# Mutational analysis of a minibinder against 5-formyltetrahydrofolate cyclo-ligase

The target was 5-formyltetrahydrofolate cyclo-ligase from Alphaproteobacteria.

Target sequence: MKSAARQLARERRDGTDSGLGLRAAERLRAEIGAPNGHPIAAYLPIGSEIDPLPALRGWPVCLPVVEGRGQPLRFRLWEEGAPLAPGPFGTRHPERGVWVQPRYLVVPLLAFDRRCMRLGYGGGFYDRTLAMLRALHPVRAIGFAFAVQEVPVVPVEDTDAPLDAVVTEHETFRRR

Starting binder: RYEYTERDREFIRENERFQREYRREKRRARRRGGRVTYKDFMRRNPEYQRFILELLRYAFRNNERRYRRQQ

Folding the sequences together gives this model.
Amino acid sequence: MKSAARQLARERRDGTDSGLGLRAAERLRAEIGAPNGHPIAAYLPIGSEIDPLPALRGWPVCLPVVEGRGQPLRFRLWEEGAPLAPGPFGTRHPERGVWVQPRYLVVPLLAFDRRCMRLGYGGGFYDRTLAMLRALHPVRAIGFAFAVQEVPVVPVEDTDAPLDAVVTEHETFRRR
Amino acid sequence: RYEYTERDREFIRENERFQREYRREKRRARRRGGRVTYKDFMRRNPEYQRFILELLRYAFRNNERRYRRQQ
């Protein structure tokens, strides 16, 4: 079942050295380049997720808010240290802040392949979100992961939204 | 970036086989006025469930060996 597959992927990620995250952050910052004041959607790492926030220092950041099953994520501007409230799935989100529709997103994942397809956490939130945002404006969706999360192929559903790139501590994969 | 091994390519081909079967099942269901979601297909197909677990175990073991060599 997909739950068992996700559990196996999560266990592999859990064994990864935290020092690799800083090397990956350097690559992530380079891949984003110059956001020119546009806010960057990040995430607060849960469990063993690679932490994107060190890469984003000095740039405006927004965080996802889960509004309900079947709904895309919404994003609120957030400054480090500002109050957070608990949300579903072990998430936390800003209690206040301006709602934005980001053009840059750093996307968490359990596994990815060279097509920049990802195995997510099962809720379909980023798939719906990328579909919505891409209909409004150009979007750069960058997966952020440890290299050991690469697989030869991610099994995909019709509704899965590809990433534009995936950054790890070892390299950047870009969708052709 | 390493070159795909024959084992990697085998997993890619097998995934395509399952994906074709899923698309066929969706078409059959639609002709009968119904539908099959990906979750339905997975639930009914223990061979595919086992394949996905095998793929992930293989991939994660292979990646460890690959990145250890780059040290």

All structures and effects described here were predicted computationally and may not reflect real binding.

## Candidate 1

Checked in silico, the binder mutations Gln19 to Val and Tyr67 to Glu looked like a downgrade from the parent, the starting design. Valine, in helix 1, could not reproduce the glutamine's hydrogen bond to the backbone of target Val156. In helix 3, Glu67 hydrogen-bonded to target His170 but gave up the tyrosine's packing against His170 and Ala147.

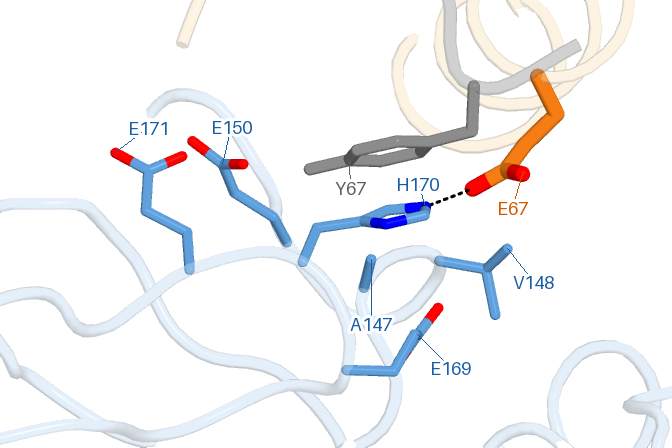
Tyr67 to Glu near target Ala147 and His170, with the old side chain gray, the new one orange and target residues blue. These views use one predicted model apiece and draw its polar contacts as dashes; the text follows the consensus of the predictions, so the two can differ.

## Candidate 2

Following Arg61 to Met and Arg66 to Asn, the complex was predicted to be far less stable. No reliable binding arrangement emerged. In the parent's helix 3, Arg61 only grazed target Arg12 and Arg66 had no lasting target contact, so the contacts did not explain the loss.

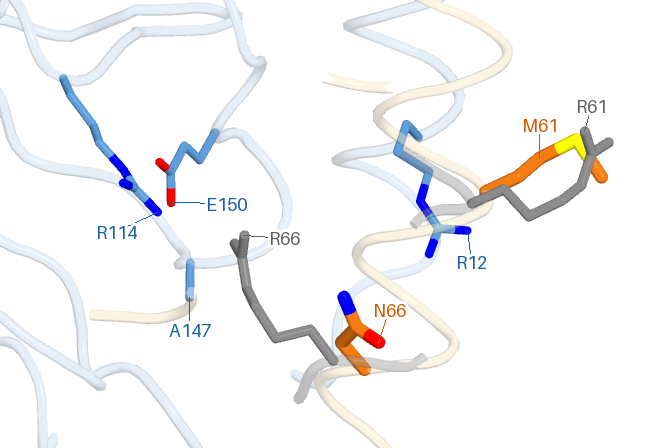
Arg61 to Met and Arg66 to Asn, with target Arg12, Arg114, Ala147 and Glu150.

## Candidate 3

With Tyr2 to Phe and Asn63 to Glu, the binder was expected to bind far less tightly, and its placement became uncertain. Tyr2, in the N-terminal loop, had made a backbone hydrogen bond to target Arg114, which phenylalanine could also make. Asn63, in helix 3, had hydrogen-bonded to the backbone of target Val148 and Glu150. It was the likelier cause, since glutamate is longer and lacks the amide donor.

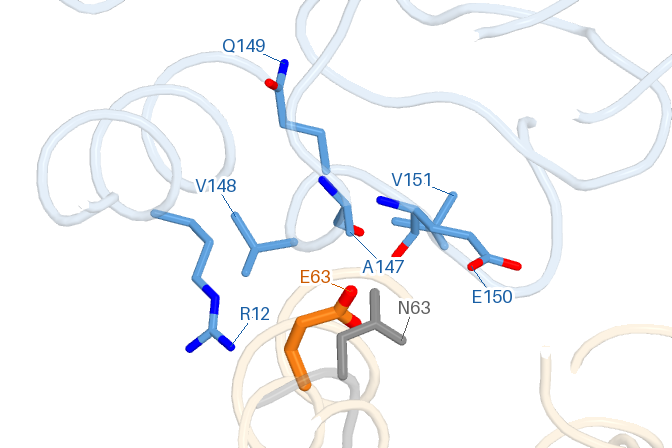
Asn63 to Glu beside target Val148, Gln149 and Glu150.

## Candidate 4

In silico, Glu16 to Arg with Leu55 to Tyr looked like a large downgrade, leaving no dependable model of the complex. Glu16, in helix 1, had made no persistent target contact, whereas Leu55, in helix 3, had rested against target Pro152 and Val153. Tyrosine may have been too bulky there.

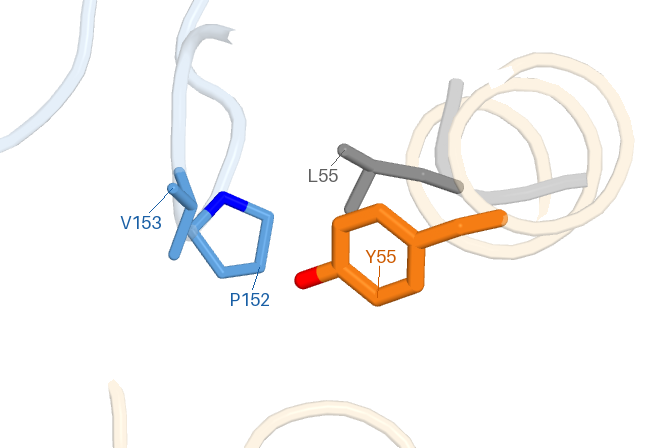
Leu55 to Tyr beside target Pro152 and Val153.

## Candidate 5

Following Ile12 to Phe and Asn63 to Tyr, the modelled complex was far less stable, with the binder's position unresolved. Ile12, in helix 1, had shared target Pro152 and Val153 with Leu55. Either new ring could have crowded the interface, and tyrosine also removed the amide that had bonded to the target backbone.

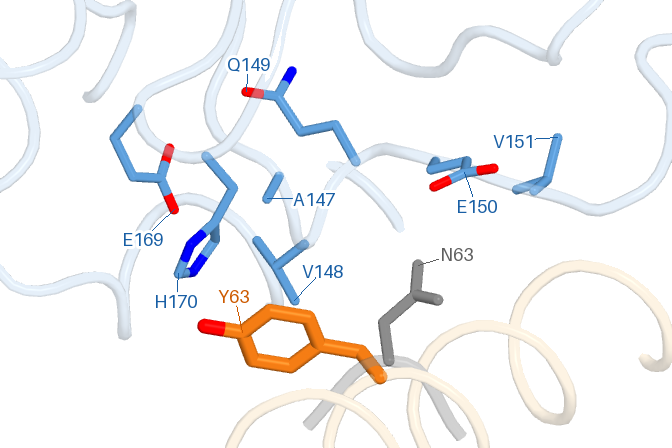
Asn63 to Tyr near target Val148, Glu150 and His170.

## Candidate 6

With Asn15 to Val and Glu64 to Tyr, the binder was expected to bind about as tightly, and the parent was retained. Val15, in helix 1, kept the contact with target Val153. Tyr64, in helix 3, lost the glutamate's salt bridge to target Arg12 and merely brushed Val148, suggesting that the bridge was dispensable or its loss was offset.

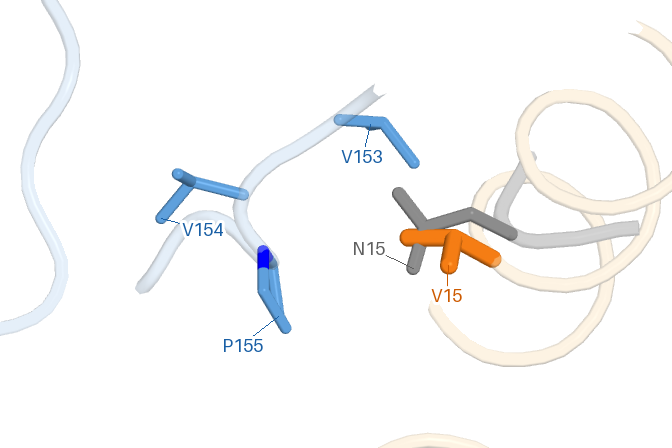
Asn15 to Val beside target Val153, Val154 and Pro155.

## Candidate 7

Tested in silico, Tyr2 to Ile with Phe60 to Met looked like an even trade and was not adopted. Ile2 preserved the backbone bond to target Arg114. In helix 3, Phe60 had lain against target Ala9, Arg12 and Gln149, while methionine met Leu8 and Arg12. Binder Leu56 also reached Leu8, perhaps compensating, although the Glu64 salt bridge disappeared.

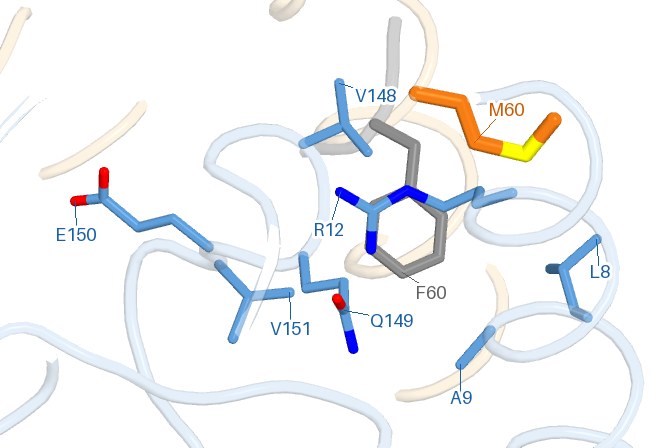
Phe60 to Met among target Leu8, Ala9, Arg12 and Gln149.

## Candidate 8

Following Asn15 to Ser and Phe60 to Asn, the complex was computed to be less stable. Ser15 still touched target Val153, but Asn60 reached only Arg12, and binder Arg57 and Glu64 lost their contacts with target Leu8 and Arg12, respectively. Given the methionine result, position 60 probably needed a large nonpolar side chain.

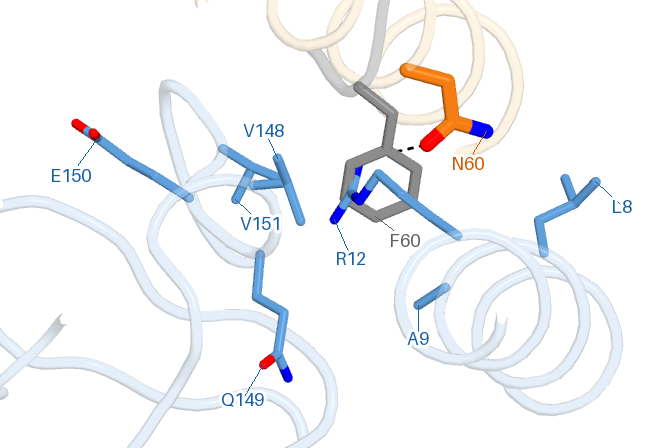
Phe60 to Asn among target Leu8, Ala9, Arg12 and Gln149.

## Candidate 9

With Tyr2 to Asn and Tyr4 to Trp, the binder was expected to bind less tightly and could not be placed reliably. Both loop tyrosines had engaged target Arg114, Tyr2 by a backbone bond and Tyr4 by packing. Tryptophan may have fitted poorly, or asparagine may have altered the loop's shape.

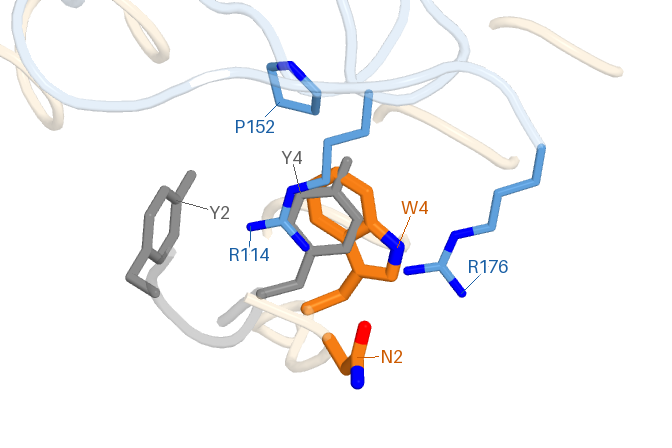
Tyr2 to Asn and Tyr4 to Trp, with target Arg114 and Pro152.

## Candidate 10

In silico, Phe11 to Leu with Arg61 to Trp looked like a downgrade and yielded no convincing arrangement. Phe11, in helix 1, had only skimmed target Val153, as Arg61 had Arg12. These marginal contacts offered little explanation, though both residues might have supported the binder's own fold.

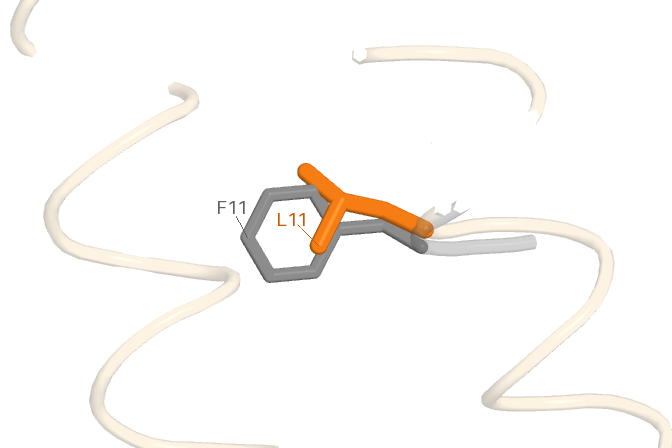
Phe11 to Leu, with no target residue close enough to draw.

## Candidate 11

Following Tyr4 to Trp and Leu55 to Tyr, the predicted complex was far less stable and poorly defined. Larger side chains replaced those that had met target Arg114 and the Pro152–Val153 patch. Each mutation had already appeared in an unfavorable pair, so both remained suspect.

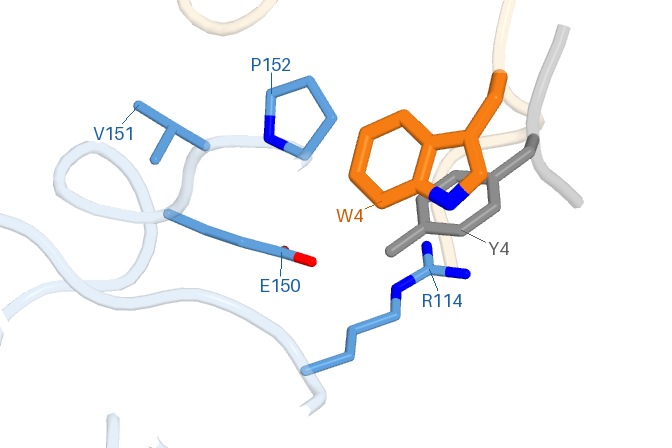
Tyr4 to Trp near target Arg114, Glu150 and Pro152.

## Candidate 12

With Tyr4 to Arg and Leu56 to Phe, the binder was expected to bind far more tightly, and this candidate became the parent. Leu56, in helix 3, had touched only target Ala5. Phenylalanine also reached Leu119, Val151 and Pro155, apparently filling a hydrophobic pocket.

Arg4 kept the packing against target Arg114 despite their like charges. Binder Leu55 gained contact with target Pro155, and binder Arg1 a backbone hydrogen bond to target Glu171. The pocket was the more plausible source of improvement, although neither mutation was tested alone.

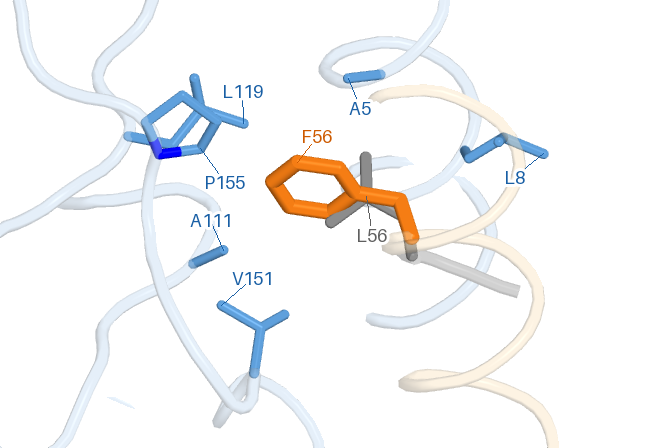
Leu56 to Phe among target Ala5, Leu119, Val151 and Pro155.

## Candidate 13

Checked in silico, Phe11 to Ile with Gln49 to Phe looked like a large downgrade from the new parent. Ile11 met target Pro152, and Phe49, in helix 3, touched target Met1 as glutamine had. However, binder Leu55 lost target Val153 and Pro155, suggesting that the central packing had been disturbed.

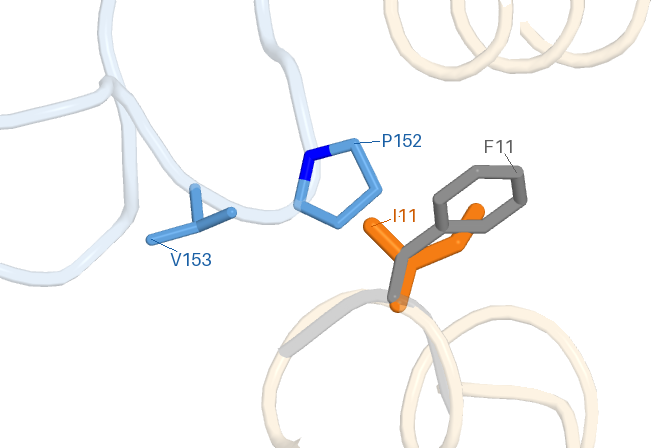
Phe11 to Ile beside target Pro152 and Val153.

## Candidate 14

Following Met42 to Leu and Gln70 to Leu, the complex was predicted to be more stable, and both mutations were carried forward. Neither leucine made a substantial target contact. In helix 2, position 42 exchanged packing on target Met1 for a glancing contact with Lys2, while position 70 lost a faint contact with target Leu20.

The benefit was probably indirect. Binder Tyr2 now packed against target Glu150, binder Tyr67 hydrogen-bonded to it, and binder Gln71 settled against target His170.

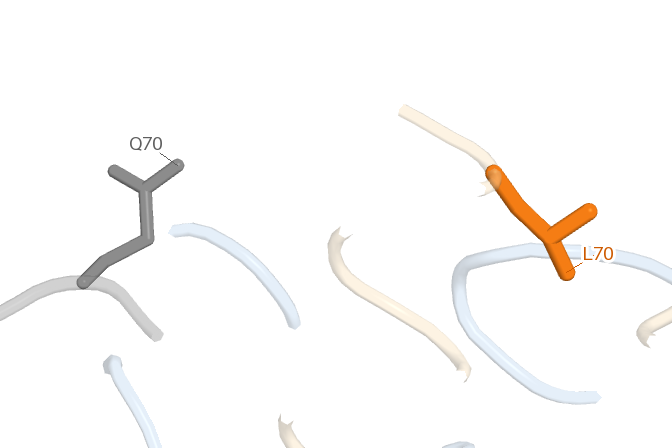
Gln70 to Leu, with the old binder overlaid on the new pose and no target residue close enough to draw.

## Candidate 15

With Asp8 to Glu and Lys39 to Glu, the binder was expected to bind less tightly. Glu8, in helix 1, still met target Pro152, and position 39, in helix 2, still lacked a lasting target contact. Binder Arg1, however, lost its packing on target Arg114 and its backbone bond to Glu171, possibly because the N-terminal loop had shifted.

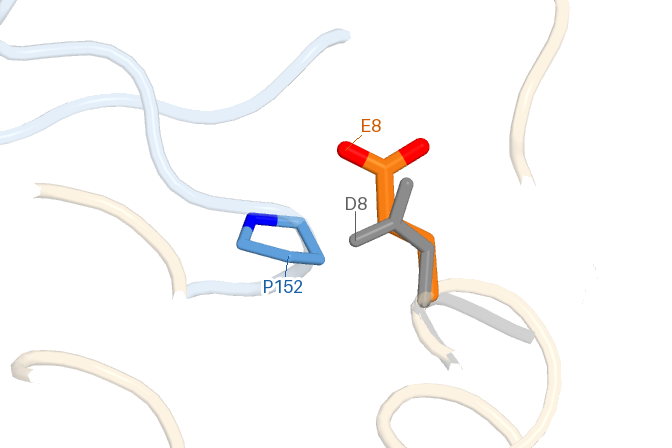
Asp8 to Glu beside target Pro152.

## Candidate 16

In silico, Tyr2 to Phe with Phe11 to His looked like a downgrade. His11 remained marginal to target Val153. Phe2 kept the backbone bond to target Arg114 but no longer packed against Glu150. Binder Tyr67 and Gln71 also lost their recent contacts with target Glu150 and His170, so the tyrosine hydroxyl may have helped organize this region.

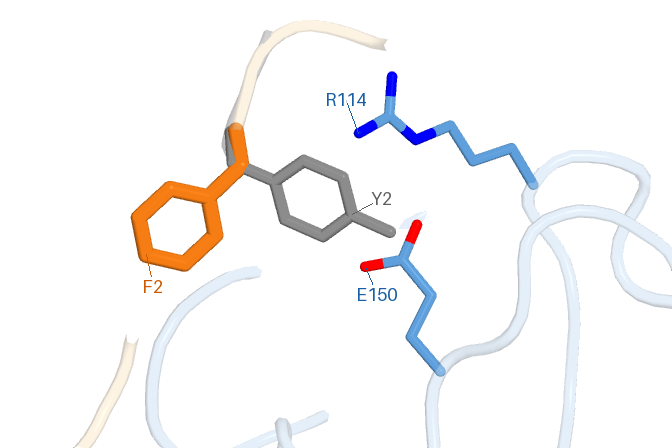
Tyr2 to Phe beside target Arg114 and Glu150.

## The final design and the target's preferences

Candidate 14 was the best design, carrying Tyr4 to Arg, Met42 to Leu, Leu56 to Phe and Gln70 to Leu. Its interface was modelled with confidence, and it was predicted to bind far better than the starting design.

Final binder: RYERTERDREFIRENERFQREYRREKRRARRRGGRVTYKDFLRRNPEYQRFILELFRYAFRNNERRYRRLQ

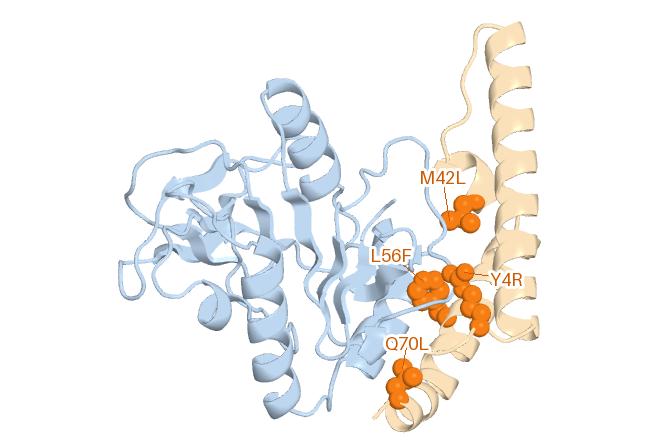
The final complex, with the target pale blue, the binder pale orange and the mutated side chains as orange spheres.

The predictions favored a hydrophobic center. Binder Phe56 occupied the space between target Ala5, Leu119, Val151 and Pro155, while aliphatic Ile12 and Leu55 covered target Pro152 and Val153. Binder position 60 suited a large nonpolar residue, phenylalanine or methionine, against target Leu8 and Arg12.

Around this center, the favored designs kept the amides of binder Gln19 and Asn63 for bonding to the target backbone. Binder Tyr2 and Tyr67 engaged target Glu150, and binder Arg1 and Lys26 formed salt bridges with target Glu171 and Asp158, respectively. Binder positions 15 and 64 appeared more tolerant.

Because mutations were always paired, the cautions remained provisional. The predictions disfavored tryptophan at binder position 4, aromatic rings at 12 and 55, a small polar residue at 60, and replacement of Asn63. Every candidate that replaced binder Phe11 or Arg61 also fared worse, although neither residue made much contact with the target.